Target, a Nif11 domain-containing protein from Bacillota (possibly one domain of the full protein): MDITKIVTDIINKAKADPELLSNLAKDPEKTIEGLTGIDIPDGQLDSVVAGVKTQIAKVGISSAMDKIGDLFKK

Starting design, a 76-residue minibinder: SLRMRQVRGLIREVRSLMRQMRMIMRKATKIMRRLPGSQKARTARRIFHEARRIVRKLQAFRRVRRRRLRELLAAQ

A model of the two together, with the target as the first chain:
Amino acid sequence: MDITKIVTDIINKAKADPELLSNLAKDPEKTIEGLTGIDIPDGQLDSVVAGVKTQIAKVGISSAMDKIGDLFKK
Amino acid sequence: SLRMRQVRGLIREVRSLMRQMRMIMRKATKIMRRLPGSQKARTARRIFHEARRIVRKLQAFRRVRRRRLRELLAAQ
Repeated sequence: MDITKIVTDIINKAKADPELLSNLAKDPEKTIEGLTGIDIPDGQLDSVVAGVKTQIAKVGISSAMDKIGDLFKK
Repeated sequence: SLRMRQVRGLIREVRSLMRQMRMIMRKATKIMRRLPGSQKARTARRIFHEARRIVRKLQAFRRVRRRRLRELLAAQ
């Protein structure tokens, strides 16, 4: 199973579940370790966590850019 | 190796994300400076603090990934 696919699956679940997204933003390591239904290959947890952290930051940046842009409108 | 390339790629991506967040912080500062005391300035302040929090987390994450890269190099 590809790590990129696992990360994508986690992010898609978080987009549909605000509580999960909040928990991933607060403590991604604990949150990912507690996920059920996601099969993370042995020794790959660190890589999956790293990918999820990066993708959550991207979501936050997109949201923040939109919000700050709205403030510049008359 | 593939693992080292992946870690280096993540470090590069984190640097890019921090640059974007710092740009957001600069835009927020501009609004706070131009419209002090306004609701727009209060909203910009919240965005600034959230962006700064994310930058701090990314800085910590980059330190961890740089350590991981050193470990991988030492294992070769």

The site lies mostly on target helices, and the binder meets it with two helices of its own. On binder helix 1, E13 forms a salt bridge with target K58, while L17, Q20, M21, I24, K27, K30 and I31 follow a hydrophobic strip made of target I61, A64, M65, I68, L71 and F72. On binder helix 2, K40, T43 and I47 gather around target K67, I68 and L71. At the other end of the site, binder F61 rests against target A50 and K53, and binder R65 pairs with target D46.

All structures and binding changes described here are computed predictions, not experimental observations. Each step makes one or more replacements in the parent, meaning the best binder up to that point.

## Step 1: F61I/R65L

When F61I/R65L is introduced into the starting design, predicted binding to the target is greatly improved. Binder I61 covers target A50 and K53, as the phenylalanine did. Binder L65 gives up the arginine's salt bridge with target D46 and lies against target A50 instead. A small, nonpolar alanine plausibly suits compact aliphatic neighbours.

Elsewhere, binder Q6 now touches and hydrogen-bonds to target D2, and binder E13 hydrogen-bonds to target Q55. Binder Q20 loses contact with target I61, as does binder I31 with target I68. The improvement cannot be assigned to either replacement alone, and both are carried forward in the new parent.

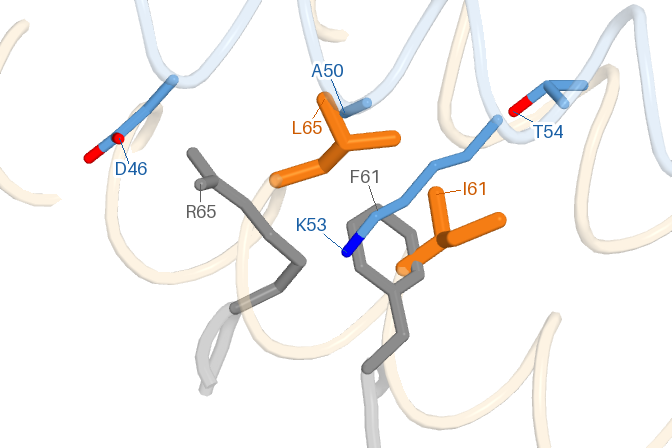
Binder F61I/R65L, with old side chains in gray, new ones in orange, and target D46, A50, K53 and T54 in blue. The close-ups each come from a single predicted structure, whose polar contacts are dashed; a bond that most other predictions lack is treated as absent in the text.

## Step 2: R68A

R68A is predicted to impair binding to the target. In the parent, binder R68 hydrogen-bonds to the backbone of target G43, whereas the alanine only grazes target S47. A methyl group is probably too short to offer useful contact here, and new packing between binder V64 and target D46 does not appear to compensate. The parent keeps R68.

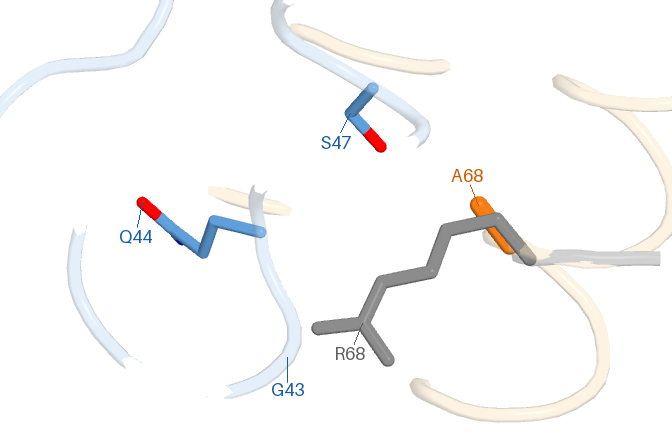
Binder R68A beside target G43, Q44 and S47.

## Step 3: R67E

Modelled engagement of the target wanes in the R67E variant. Binder R67 forms a salt bridge with target D46, while the glutamate finds no lasting partner. Reversing the charge puts one carboxylate near another, so repulsion may add to the cost of the lost pairing. The replacement is dropped.

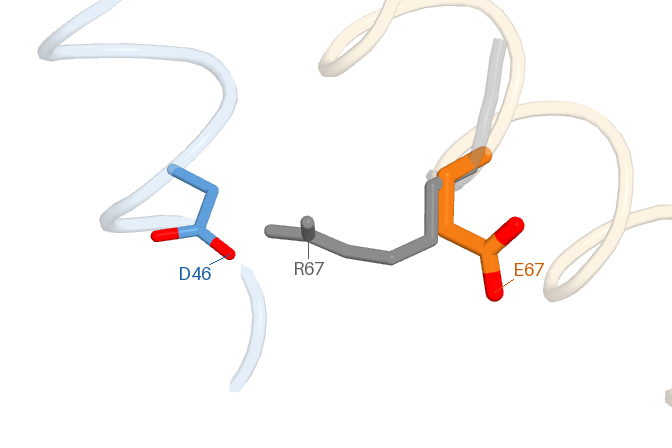
Binder R67E with target D46.

## Step 4: I24L/R68Y

With I24L/R68Y applied, binding to the target is expected to be sharply reduced. Binder L24 sits against target A64, M65 and I68, just as the isoleucine does. Binder Y68 preserves the hydrogen bond to the backbone of target G43 and adds packing against target S47.

Binder M21 also gains contact with target M65, but binder E13 loses its hydrogen bond to target Q55 and binder K27 leaves target I68. These modest shifts do not explain so large a drop or show which replacement causes it. Neither is kept.

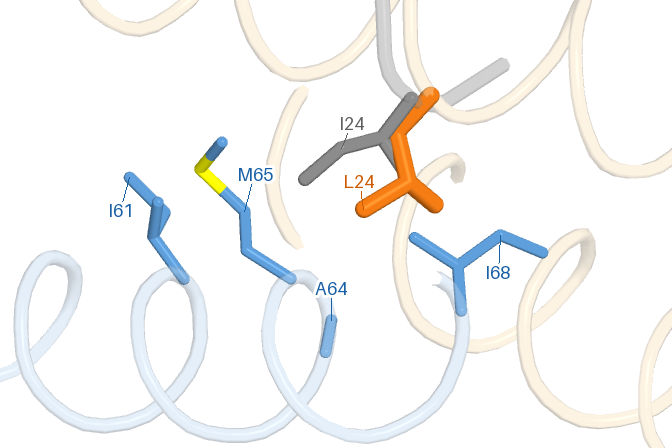
Binder I24L among target I61, A64, M65 and I68.

## Step 5: I31E

It seems from the prediction that the I31E variant binds the target far less strongly than the parent. Binder I31 nestles against target L71 and F72 at the end of the hydrophobic strip. With glutamate there, the binder cannot be placed reliably on the target. A likely reason is the cost of stripping water from a carboxylate beside side chains that offer it no polar partner. The parent retains I31.

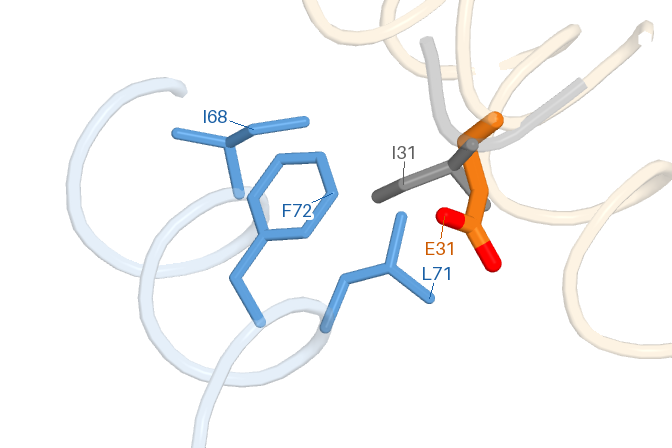
Binder I31E with target I68, L71 and F72.

## Step 6: K40S

K40S is flagged as probably much looser than the parent in computed binding. Binder K40 lies along target L71 and hydrogen-bonds to the backbone of target L71 and K73. The serine variant yields no trustworthy bound structure, so its contacts are unknown. Lysine seems to cap the end of the target helix, combining a long nonpolar stem with an amine that can reach backbone carbonyls. Serine is presumably too short for either job, and K40 stays.

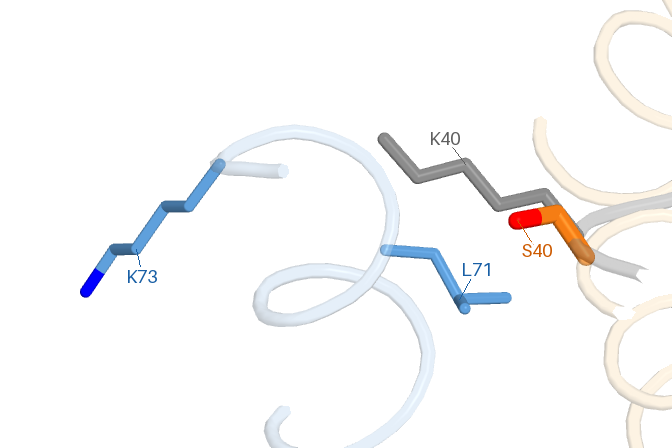
Binder K40S near target L71 and K73.

## Step 7: L2N/Q6K

When L2N/Q6K is introduced into the parent, predicted binding is greatly weakened. Binder position 2 makes no consistent contact as either leucine or asparagine. Binder Q6 fits against target D2 and I3, hydrogen-bonding to the former and to the backbone of the latter. Lysine exchanges all this for a salt bridge with target D2.

An amide can both donate and accept hydrogen bonds, whereas lysine's amine only donates, which may suit this spot less well. The contacts point toward Q6K, although it is not tested alone. The parent is unchanged.

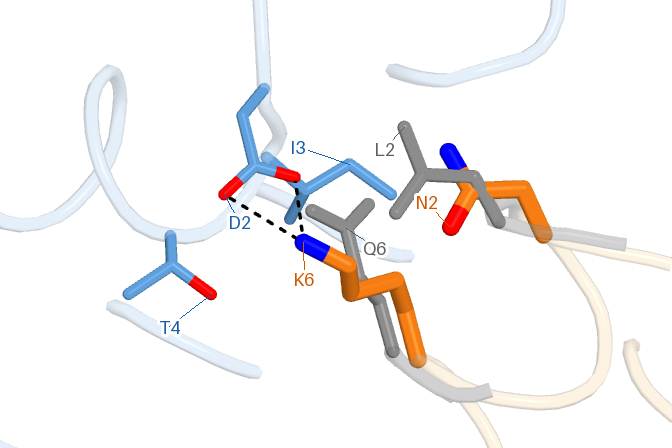
Binder L2N/Q6K with target D2, I3 and T4.

## Step 8: R3E

R3E registers as a probable improvement in modelled binding. Binder R3 only brushes target Q44. The glutamate settles against target I3 and Q44 and hydrogen-bonds to the latter, suggesting that a shorter side chain able to accept hydrogen bonds fits better here. The bond between binder E13 and target Q55 is lost along the way. R3E joins F61I/R65L in the parent.

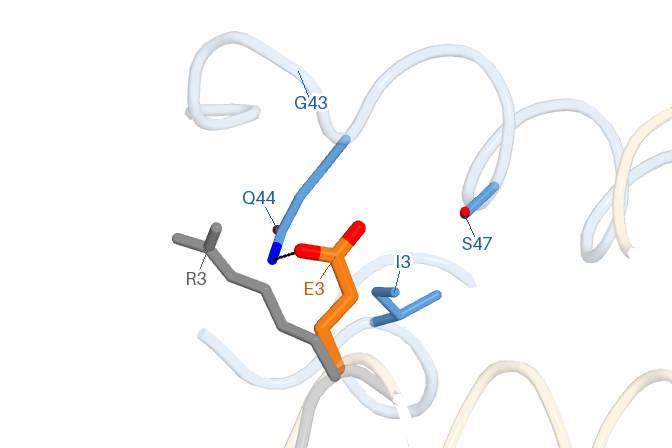
Binder R3E beside target I3, G43, Q44 and S47.

## Step 9: E13R/I47R

Predicted engagement of the target falls steeply in the E13R/I47R variant. In the parent, binder E13 touches target T54 and pairs with target K58, while binder I47 is tucked against target K67, I68 and L71. No dependable bound arrangement emerges for the variant.

Either replacement could be responsible: E13R turns an attraction to a target lysine into a likely repulsion, and I47R brings a bulky positive group into hydrophobic packing beside another lysine. Both are discarded.

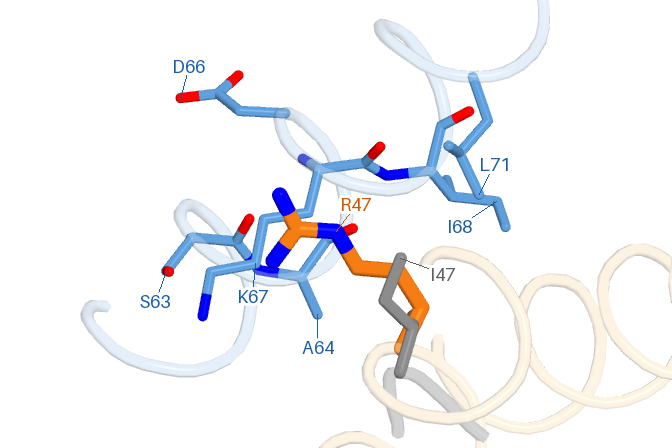
Binder I47R, laid onto the parent's pose, with target A64, K67, I68 and L71 among the residues drawn.

## Step 10: L2Q/L10V

With L2Q/L10V applied, computed binding to the target is reduced. Binder L2 has only glancing contact with target M1 and D2, and the glutamine forms a hydrogen bond to the backbone of target M1. Binder L10 covers target G51, whereas the shorter valine scarcely reaches target G51 and T54. Binder E13 regains its bond to target Q55, and binder I47 slips off target L71.

Poorer coverage of the glycine may contribute, but the effects of the two replacements cannot be separated. The parent keeps both leucines.

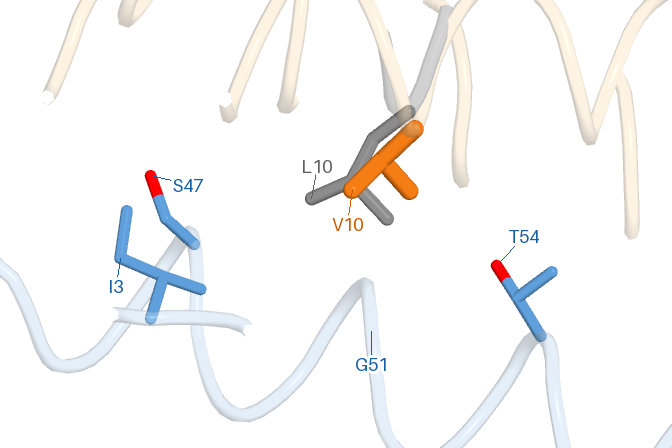
Binder L10V with target I3, S47, G51 and T54.

## Step 11: M21G

The M21G variant appears, in the prediction, to bind the target more strongly than the parent. Binder M21 presses against target I61, which the glycine hardly touches. The gains lie further along helix 1: binder E3 hydrogen-bonds to target S47, binder E13 bonds to target Q55, and binder V14 meets target T54. Binder I47 loses its contact with target L71.

Glycine usually destabilizes a helix, but removing the methionine's bulk may let this one seat more closely on the target. M21G is carried forward with R3E/F61I/R65L.

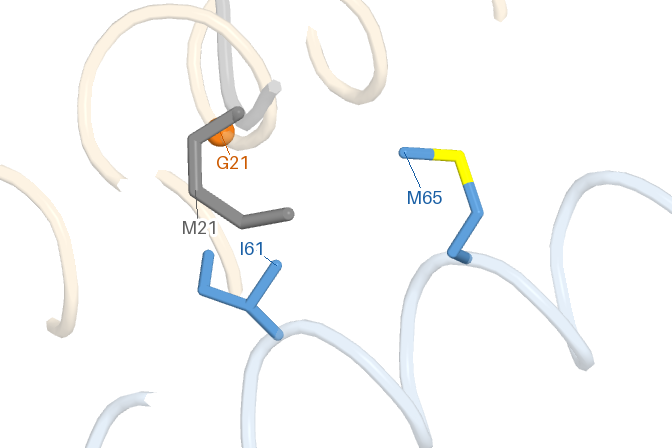
Binder M21G opposite target I61 and M65.

## Step 12: K27R

K27R is flagged as probably indistinguishable from the parent in predicted binding. Binder K27 lies across target I68 and F72, and the arginine retains only the contact with the phenylalanine. Both side chains are long and positively charged, and either can plausibly rest against an aromatic ring. The parent stays as it is.

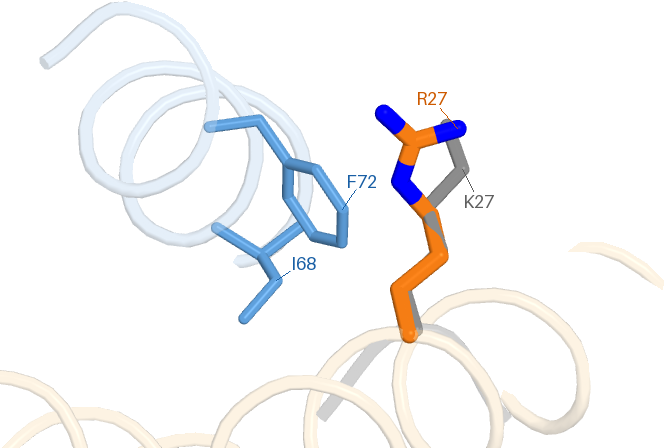
Binder K27R beside target I68 and F72.

## Step 13: L10T/R67Y

When L10T/R67Y is introduced, modelled binding is left essentially unchanged. Binder position 10 shifts its packing from target G51 to target T54, perhaps an even trade. Binder R67 is only marginally in touch with target D46 in this parent, so an uncharged tyrosine with no stable contact may forfeit little. Neither replacement is adopted.

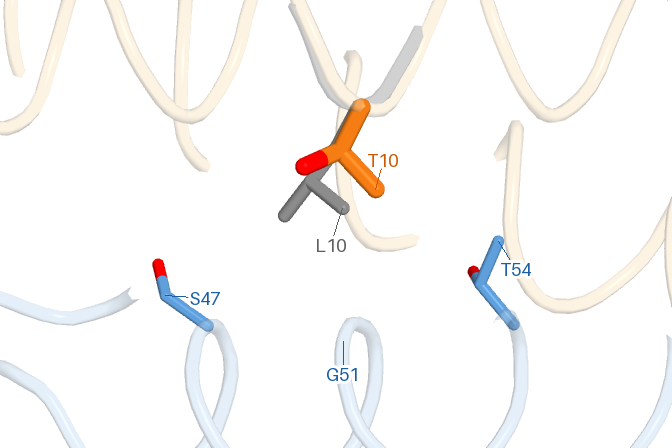
Binder L10T with target S47, G51 and T54.

## Step 14: H49M

H49M is a probable wash for predicted binding. Neither histidine nor methionine at this position on binder helix 2 makes sustained contact with the target, which likely explains the indifference. The parent keeps H49.

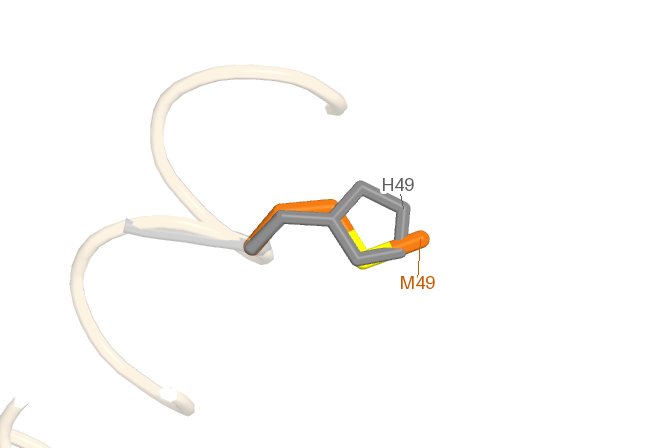
Binder H49M, with no target residue near enough to be drawn.

## Step 15: A44G/R68L

Computed engagement of the target persists at about the parent's level in the A44G/R68L variant. Binder A44 skims target I68 and L71, and the glycine skims only the latter. Binder L68 loses the arginine's hydrogen bond to the backbone of target G43 but packs against target D46 and S47. Binder Q6 also loses a hydrogen bond to target T4.

Unlike the alanine of step 2, leucine may be large enough to make up for the arginine through packing, though A44G complicates the comparison. The pair is not carried forward.

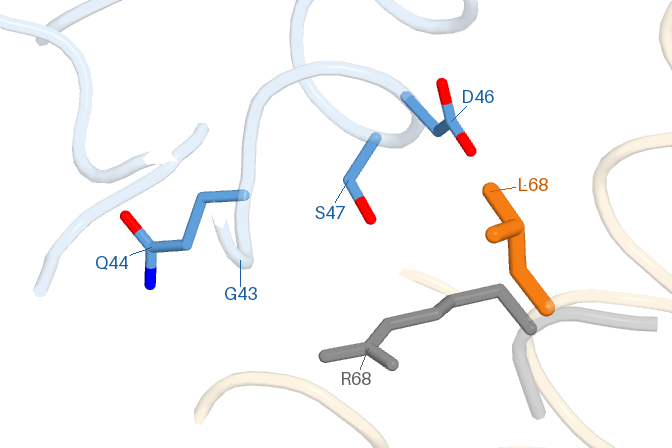
Binder R68L near target G43, Q44, D46 and S47.

## Step 16: Q20M/I24L

With Q20M/I24L applied, binding to the target is expected to be maintained. Binder Q20 contacts target I61 and M65, and the methionine keeps only the former. Binder L24 reaches target I61, A64, M65 and I68, as the isoleucine does. Binder K40 gains packing against target L71, while binder K27 loses target I68.

The tolerance of I24L here hints that R68Y drives the loss in step 4, although the parent and the accompanying replacement both differ. The parent is retained.

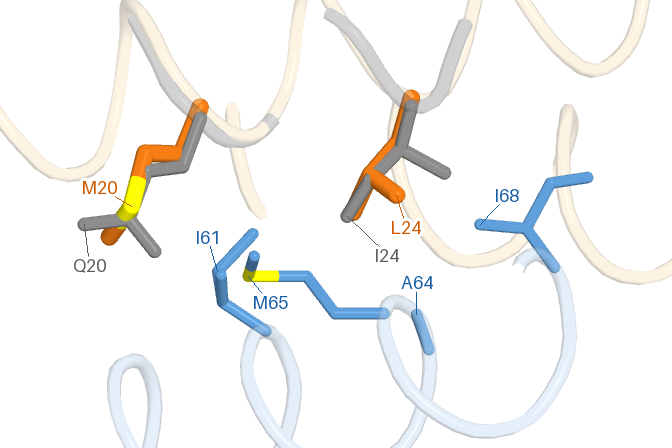
Binder Q20M/I24L with target I61, A64, M65 and I68.

## The best design and what the target favors

The best design is the step 11 variant, which carries R3E/M21G/F61I/R65L and is predicted to bind far better than the start, with a confidently modelled interface.

Final sequence: SLEMRQVRGLIREVRSLMRQGRMIMRKATKIMRRLPGSQKARTARRIFHEARRIVRKLQAIRRVLRRRLRELLAAQ

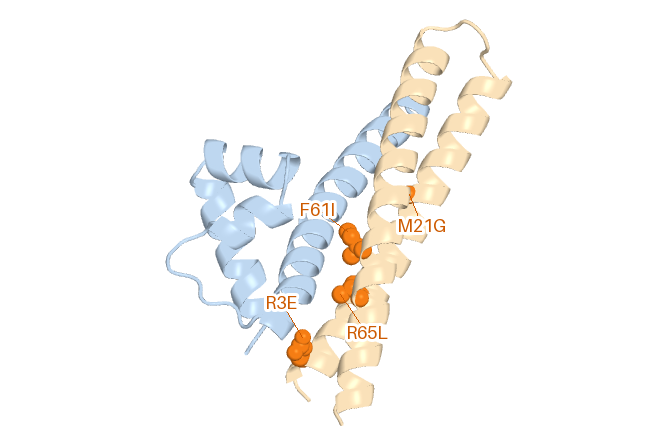
The whole final complex, with the target in pale blue, the binder in pale orange and the side chains that differ from the start as orange spheres.

The predictions favor nonpolar cover for the target strip from I61 to F72, supplied by binder L17, I24, I31 and I47. They also favor glycine over methionine at binder position 21, and the aliphatic pair of binder I61 and L65 over target A50.

Around this core, the favored polar side chains match their partners in reach and hydrogen bonding. Binder E3 meets target Q44 and S47, binder Q6 meets target D2, I3 and T4, and binder E13 meets target Q55 and K58. The long binder K40 and R68 reach the target backbone at L71 and G43, respectively.

On the binder, the predictions argue against glutamate at 31 or 67, serine at 40 and alanine at 68. They also disfavor I24L/R68Y, L2N/Q6K, E13R/I47R and L2Q/L10V as pairs. Binder position 27 accepts either lysine or arginine, and position 49, away from the interface, takes methionine with little predicted effect.